Side-chain replacements in a nanobody against a VOC domain-containing protein

The target, a VOC domain-containing protein from the Terrabacteria group: MTTPYPKTPIKNLVGGVFVPVRNLEKAKQWYKNIFGLEGGEEYFGHIFVVPMEGTAGLVLDTMPQWRKENGDIPTYQAPSIQFLTRNIQASYQFMKENNVELVTEIQDDYYFVFKDLDGNLLMICKSND

The starting nanobody (VHH): EVQLVESGGGLVQPGRSLTLSCAASGFTVSLEIMTWYRQAPGKQRELVAFIWKNVAIYADSVKGRFTISRDNAKNSIYLQMNSLRPEDTALYYCAAKSIRAPEGKENKTYWGQGTQVTVSS

Predicted starting complex, target first:
Amino acid sequence: MTTPYPKTPIKNLVGGVFVPVRNLEKAKQWYKNIFGLEGGEEYFGHIFVVPMEGTAGLVLDTMPQWRKENGDIPTYQAPSIQFLTRNIQASYQFMKENNVELVTEIQDDYYFVFKDLDGNLLMICKSND
Amino acid sequence: EVQLVESGGGLVQPGRSLTLSCAASGFTVSLEIMTWYRQAPGKQRELVAFIWKNVAIYADSVKGRFTISRDNAKNSIYLQMNSLRPEDTALYYCAAKSIRAPEGKENKTYWGQGTQVTVSS
């Protein structure tokens, strides 16, 4: 190591994760139903603060400034967010019973990929074993 | 008992800056949605900014000029207001919204008394 570099003004901290959604009311209800959430709040007509635990904020966002002219939003086309479970088998069955689009079967007794209401690719992942 | 106390309002000239403070007691600011609202005479109360965990979001009318922040050690939130304009004149309220609510019920909201900001020549 030969030279100091400037100290970055960027914090070593993830502030928030924004999930693109087409219709805020429908997406809000979908997330609350699937994740069993109470509360949360809408702001500015285009975002919903999702009341999950952890330090980073999860936000549903209709992304009015990032839509294509035809109204398409930039959904996640690869698994981007991993939600945790203590029981991967029960979670998979729950998703099936609730008509969630499952992209994979359970992989390696460890995770599976699903689509949310708007087609974002997301993961459920086993933890704390 | 929940209590929110705003301070730092005043009379300032256009283009100047002002910092509002909101000290909270009876709950922990990092566990709630903390917001600034404002209400000009004869107008509806409008959301200015909120902070939830490490996410801060602003009304379009104040983006780039206002910054919300939180100091967990002082159990307080702040609103830094730069480049003030006459249309920013309002009574500014701090509010806390409980993130947890029973199914089918709204989150409970707690309000401060407000602090007046007047932007005038």

The site combines a nonpolar patch on the target (Phe18, Tyr43, Phe44, Ile47, Val49 and Val59) with glycine-rich stretches that carry the acidic Glu41 and Glu53. The binder's CDR2 covers much of the patch and reaches the loop around target Gly54, while CDR3 lies near target Gly40, Glu41 and Pro51. Numbering runs sequentially along each chain and follows no antibody scheme.

All structures and outcomes here are computed predictions, plausible but untested by experiment. Each mutant is made from and compared with the current lead, which at first is the starting design.

What happens when binder Val55, in CDR2, is changed to Trp?

Prediction: The mutant ranks worse. Val55 rests against target Gly57 and Val59, whereas the Trp version cannot be placed reliably on the target. The large indole ring may need more room than these strands offer, and Val stays.

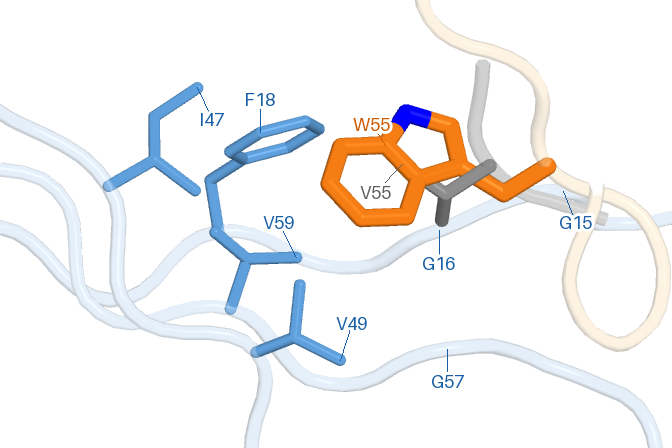
Val55 to Trp, with the old side chain in gray, the new one in orange and target residues, including Phe18, Gly57 and Val59, in blue. Dashes in these pictures mark polar contacts in a single prediction; the description keeps to bonds found in a majority of the models.

How do Tyr58 to Asn and Ala59 to Ser fare together in the binder's CDR2?

Prediction: The ranking is about the same, and the current lead is kept. Position 58 only grazes target Phe44 with either side chain, and Ser59 lies against that ring as Ala did. The large Tyr ring seems to contribute little to the interface.

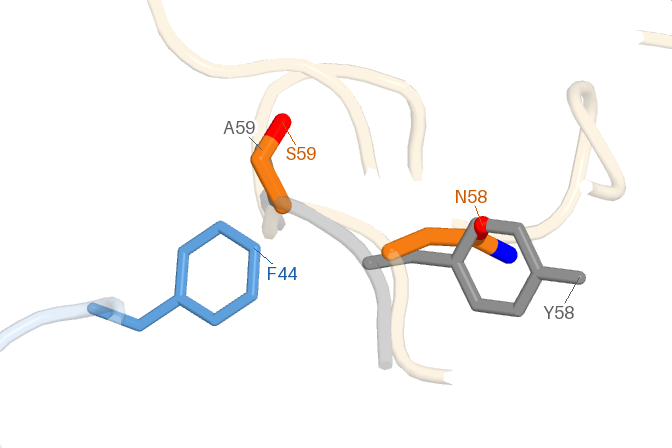
Tyr58 to Asn and Ala59 to Ser, beside target Phe44.

What does Asn54 to Glu do in the binder's CDR2?

Prediction: Binding is expected to be similar, so Asn remains. Both side chains touch target Leu13 and Gly15. The hydrogen bond from Asn54 to the backbone of target Thr55 disappears, but binder Lys53 gains one to the backbone of target Glu53, which may offset the loss.

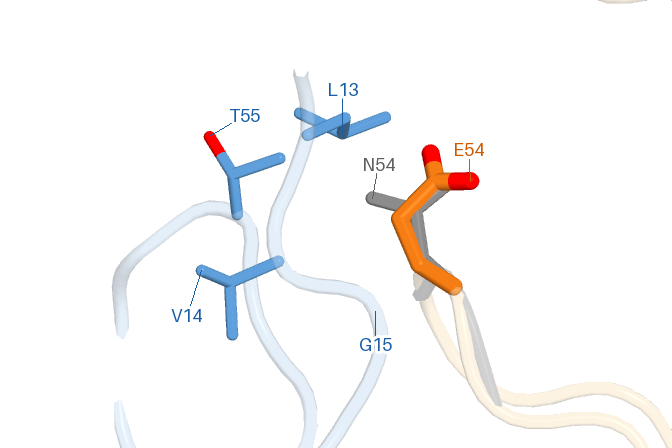
Asn54 to Glu, near target Leu13, Gly15 and Thr55.

What if the binder's CDR2 takes both Phe50 to Met and Trp52 to Gln?

Prediction: This is expected to be a far weaker binder, and it is set aside. Phe50 nestles among target Tyr43, Phe44, Ile47 and Val49, and Trp52 also meets Val49. The mutant has no dependable bound arrangement. Broad, rigid rings probably cover this nonpolar surface better than flexible chains, though the effects of the two replacements cannot be separated here.

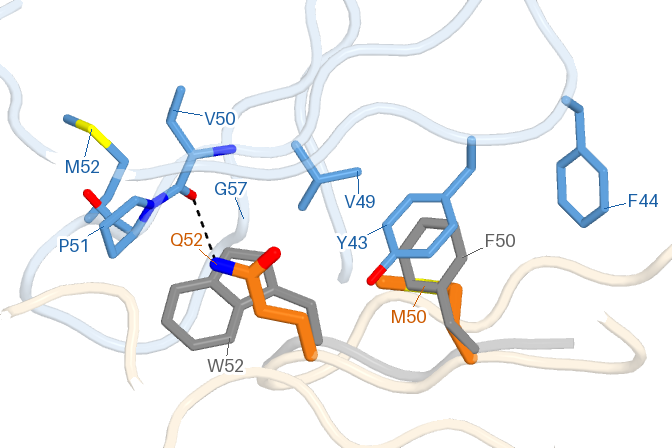
Phe50 to Met and Trp52 to Gln, with target Tyr43, Phe44, Val49 and Pro51.

How does Ile57 to Val, in CDR2, affect the binder?

Prediction: It ranks about level with the current lead, which is retained. The shorter Val still reaches target Phe44 and Ile47 but no longer touches Phe18. That suggests position 57 need not supply the contact with Phe18.

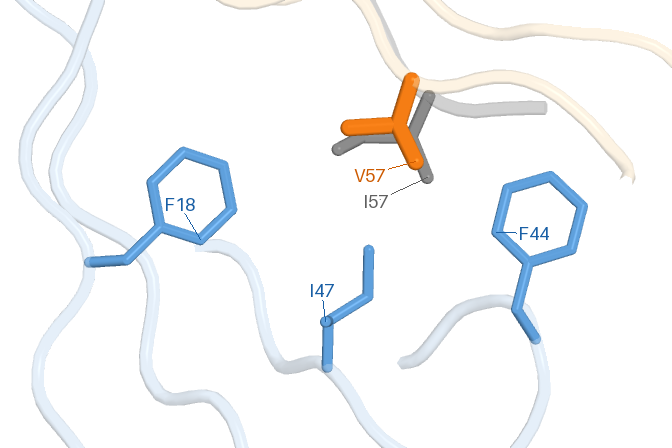
Ile57 to Val, facing target Phe18, Phe44 and Ile47.

What comes of Ala101 to Gly in the binder's CDR3?

Prediction: The ranking hardly moves, and Ala stays. Ala101 only brushes target Glu38 and Gly39, and Gly makes no lasting contact. A methyl group at the rim of the site appears to matter little.

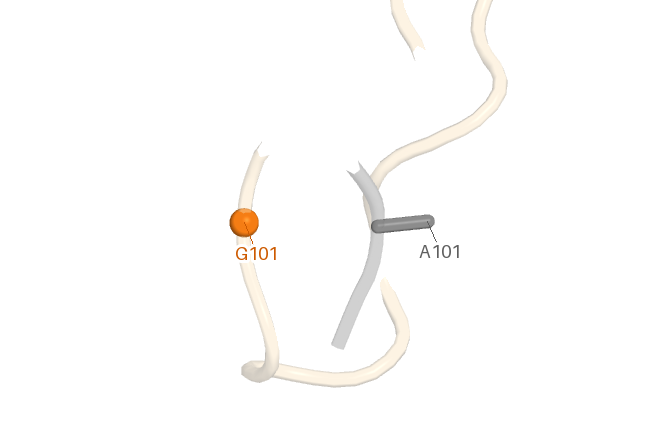
Ala101 to Gly, with no target residue close enough to be drawn.

What happens when the binder combines Val55 to Ile in CDR2 with Ile99 to Val in CDR3?

Prediction: The mutant is expected to be a stronger binder and becomes the current lead. Ile55 keeps the contacts with target Gly57 and Val59 and adds Gly16. Glycines leave the backbone exposed, so a slightly longer aliphatic side chain may settle closely against it. Val99 still touches target Pro51, and a backbone-to-backbone hydrogen bond with target Gly40 takes the place of Ile's packing there. Either replacement, or both, could account for the gain.

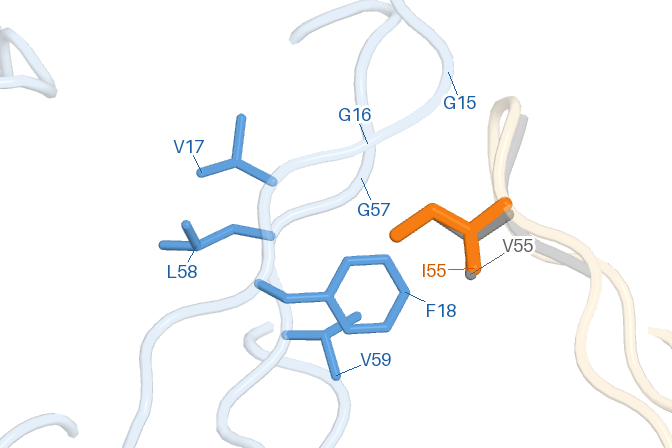
Val55 to Ile, with target Gly16, Gly57 and Val59.

How does the binder respond to Lys53 to Thr in CDR2 along with Glu106 to Asp in CDR3?

Prediction: It ranks far worse, and neither replacement is kept. In the current lead, Lys53 hydrogen-bonds to the backbone of target Met52 and Gly54 and runs alongside Gly54 through Gly57, while Glu106 has no persistent partner on the target. The mutant's placement is uncertain. Losing the long Lys is the likelier cause, but the pair does not establish that.

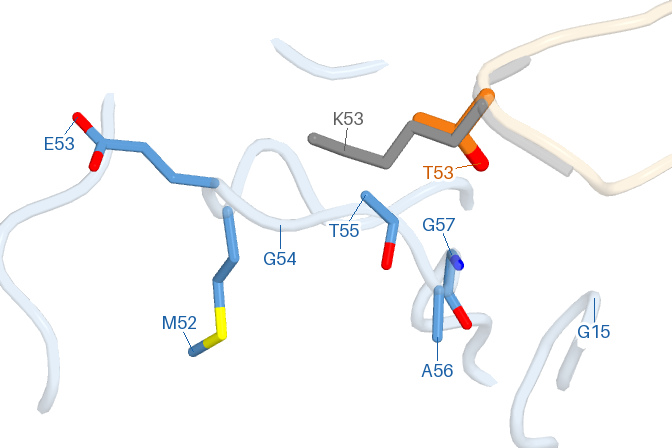
Lys53 to Thr, beside the target stretch from Met52 to Gly57.

What does Trp52 to Ile do on its own in the binder's CDR2?

Prediction: A far weaker binder is expected, so Trp stays. Trp52 lies against target Val49, and with Ile no convincing complex emerges. This single replacement shows that the position matters more to the prediction than its modest contact suggests, perhaps because the flat indole fills space or braces CDR2 in a way Ile cannot.

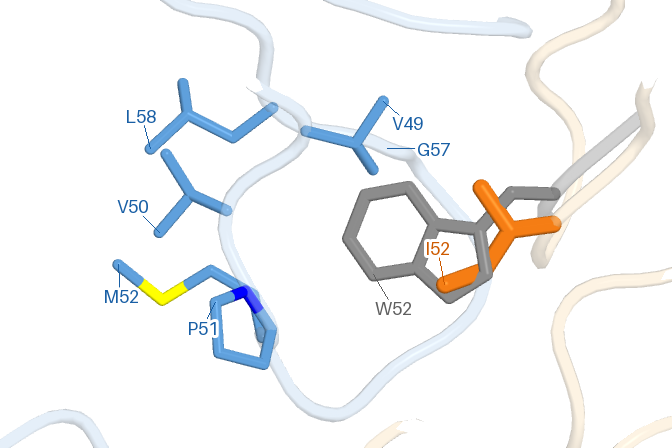
Trp52 to Ile, near target Val49, Pro51 and Gly57.

What follows from pairing Ile33 to Tyr in the binder's CDR1 with Val99 to Arg in its CDR3?

Prediction: The pair ranks far worse and is dropped. Ile33 touches target Glu41, Tyr43 and Val49, while Val99 meets target Pro51 and bonds to Gly40 through its backbone. No trustworthy binding geometry is found for the mutant. Both new side chains are larger and more polar, and either could crowd the interface.

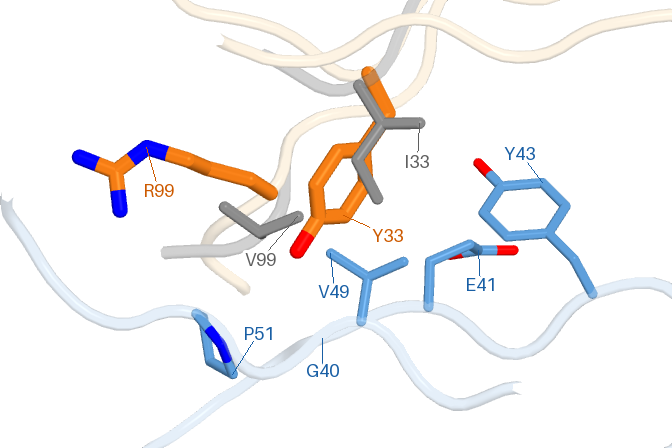
Ile33 to Tyr and Val99 to Arg, with target Gly40, Glu41, Tyr43, Val49 and Pro51.

What about Ala101 to Ile in the binder's CDR3?

Prediction: Expected binding is essentially unchanged, and the current lead stands. Ile sits against target Gly39, where Ala only skimmed Glu38 and Gly39. Together with the Gly mutant, this points to a tolerant position where closer contact brings no clear benefit.

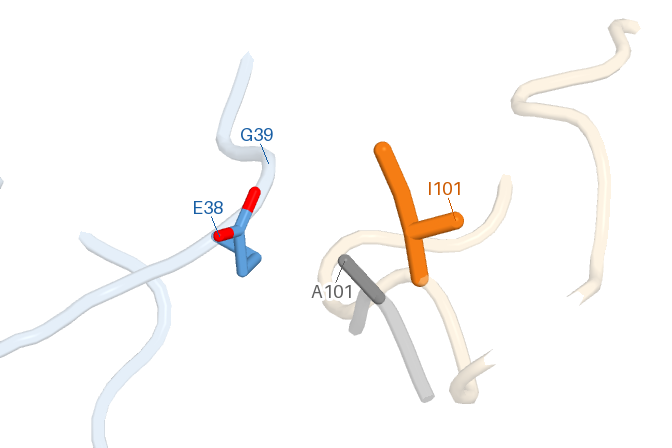
Ala101 to Ile, next to target Glu38 and Gly39.

How does Ile57 to Ala fare in the binder's CDR2?

Prediction: It ranks better and is carried forward as the current lead. Ala keeps the contact with target Phe44 but gives up Phe18 and Ile47, and binder Ile55 now reaches Phe18. Meanwhile, binder Lys53 stops packing against target Gly54 and Thr55, and binder Asn54 loses its hydrogen bond to the Thr55 backbone. Given these losses, the contacts alone do not explain the gain. A small residue may let CDR2 settle differently around Ile55, which was absent when Val was tried at 57.

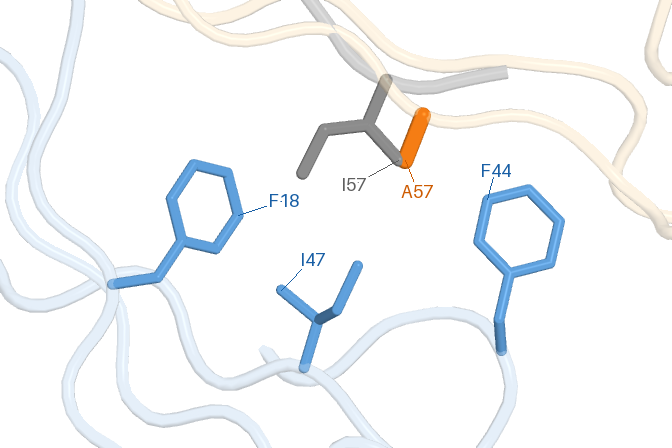
Ile57 to Ala, facing target Phe18, Phe44 and Ile47.

What if the binder carries Ala59 to Met in CDR2 and Pro102 to Tyr in CDR3?

Prediction: This mutant is expected to be a weaker binder and is not adopted. Met59 touches target Phe44 as Ala did, and position 102 stays at the fringe of target Glu38, so the contacts offer no clear explanation. Extra bulk at 59 or the loss of proline's rigidity in CDR3 could be responsible.

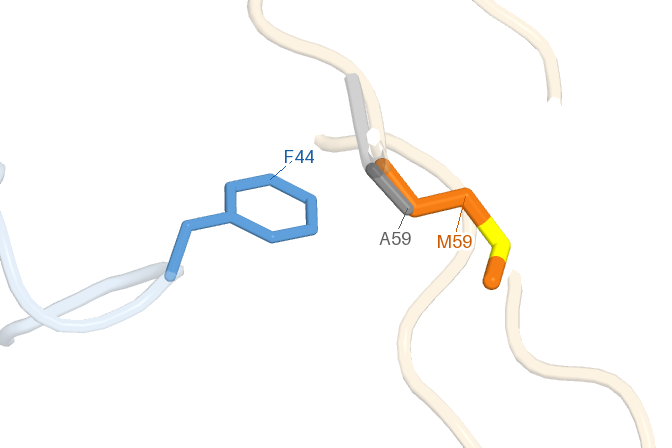
Ala59 to Met, beside target Phe44.

What is the effect of Lys53 to Asn in the binder's CDR2?

Prediction: It ranks worse, and Lys is retained. Lys53 hydrogen-bonds to the backbone of target Met52 and Gly54 and touches Gly57. Asn bonds to the backbone of Gly54 and Thr55 and touches Thr55 and Gly57, while binder Asn54 regains its bond to Thr55. The new bonds apparently do not make up for something Lys provides, possibly its reach to Met52 or its positive charge near an acidic loop.

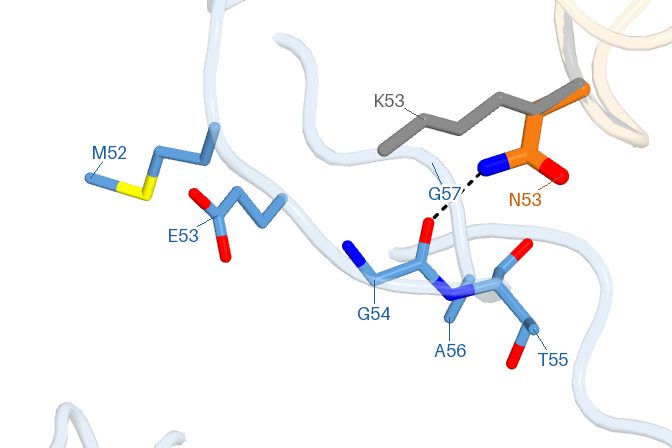
Lys53 to Asn, with target Met52, Gly54, Thr55 and Gly57.

Where does Thr35 to Val, in CDR1, leave the binder?

Prediction: It ranks much as before, so Thr stays. The two side chains have nearly the same shape, and both lean on target Tyr43. The Thr hydroxyl seems neither to help nor to hinder.

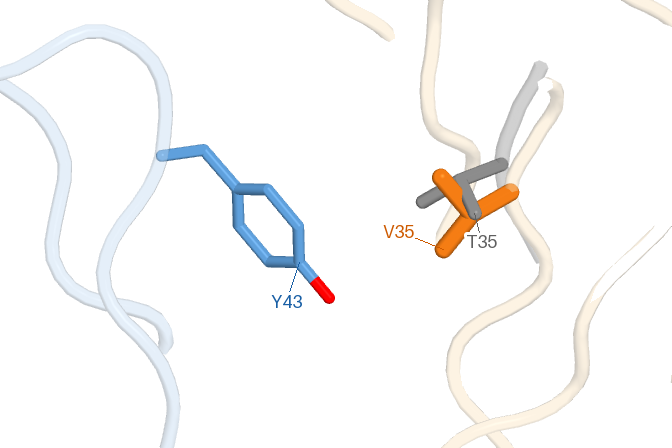
Thr35 to Val, against target Tyr43.

What does Val99 to Leu do in the binder's CDR3?

Prediction: Weaker binding is expected, and Val keeps its place. Leu preserves the backbone hydrogen bond with target Gly40 and the contact with Pro51, and adds packing against Gly40 and Val49. More contact need not mean a better fit: a compact side chain that branches close to the backbone may suit this spot better.

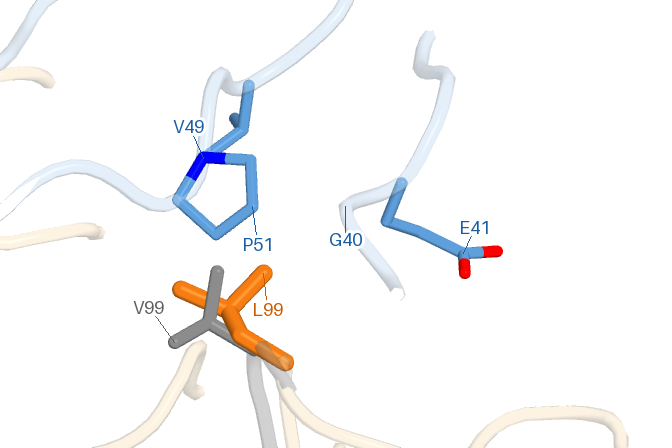
Val99 to Leu, among target Gly40, Val49 and Pro51.

How does Asn107 to Arg fare in the binder's CDR3?

Prediction: The mutant ranks better and takes over as the current lead. Asn107 makes only glancing contact with target Gly40 in the preceding lead. Arg lies along target Gly39, hydrogen-bonds to the Gly40 backbone and forms a salt bridge with Glu41. Its length and positively charged tip plausibly suit a stretch that offers both exposed backbone and an acidic side chain.

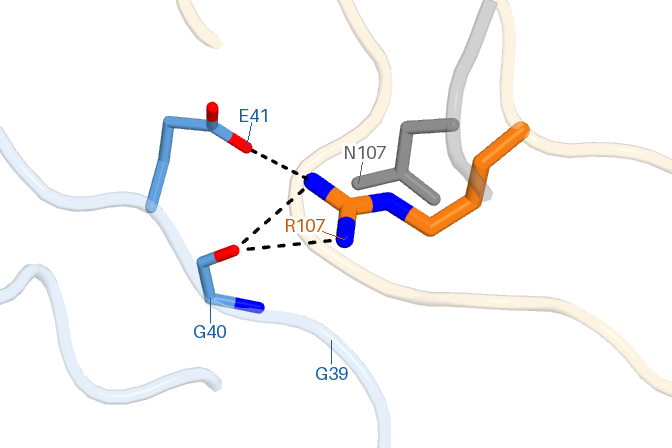
Asn107 to Arg, with target Gly39, Gly40 and Glu41.

What happens with Ile33 to Met in the binder's CDR1 and Phe50 to Leu in its CDR2?

Prediction: The result is expected to be a far weaker binder, so the current lead stands. Ile33 adjoins target Tyr43, and Phe50 meets Tyr43, Phe44, Ile47 and Val49. The mutant cannot be positioned with confidence. Both replacements are nonpolar, which suggests that shape matters as well as hydrophobicity, although neither can be blamed alone.

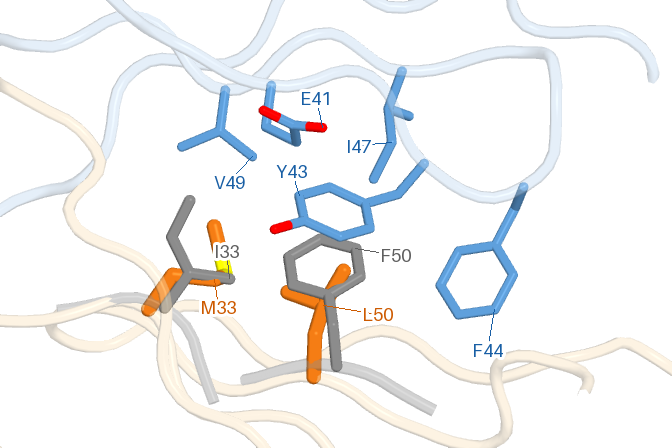
Ile33 to Met and Phe50 to Leu, with target Tyr43, Phe44, Ile47 and Val49.

Which design ranks best overall?

It is the one carrying Val55 to Ile, Ile57 to Ala, Ile99 to Val and Asn107 to Arg. It ranks far better than the start, and its interface is predicted with moderate confidence.

Its sequence: EVQLVESGGGLVQPGRSLTLSCAASGFTVSLEIMTWYRQAPGKQRELVAFIWKNIAAYADSVKGRFTISRDNAKNSIYLQMNSLRPEDTALYYCAAKSVRAPEGKERKTYWGQGTQVTVSS

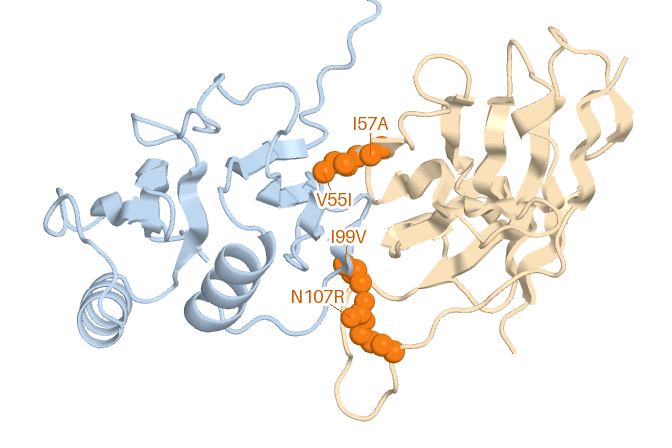
The whole final complex, with the target in pale blue, the binder in pale orange and the side chains that differ from the start as orange spheres.

What does this target want from a binder?

Over the nonpolar patch, the predictions favor aromatic rings at binder positions 50 and 52, with Ile33 beside target Tyr43. The evidence is direct for Trp52, whereas Phe50 and Ile33 are changed only in pairs. Modest aliphatic side chains complete the fit: binder Ile55 against the target strands, a small Ala57 by target Phe44, and a compact Val99 by target Pro51.

Around the patch, the predictions favor long, positively charged side chains, with binder Lys53 reaching the target's loop backbone and binder Arg107 reaching target Gly40 and Glu41. Binder Lys97 and Arg100 form modelled salt bridges with target Glu41 and Glu53, respectively, though neither is varied.

Binder positions 35, 54, 58 and 101 tolerate the replacements tried, as does 59 with Ser. The predictions argue against Trp at 55, Leu at 99, giving up the Trp52 ring or shortening Lys53, and they call for caution with added bulk at 33, 59 or 102, where only paired replacements speak against it.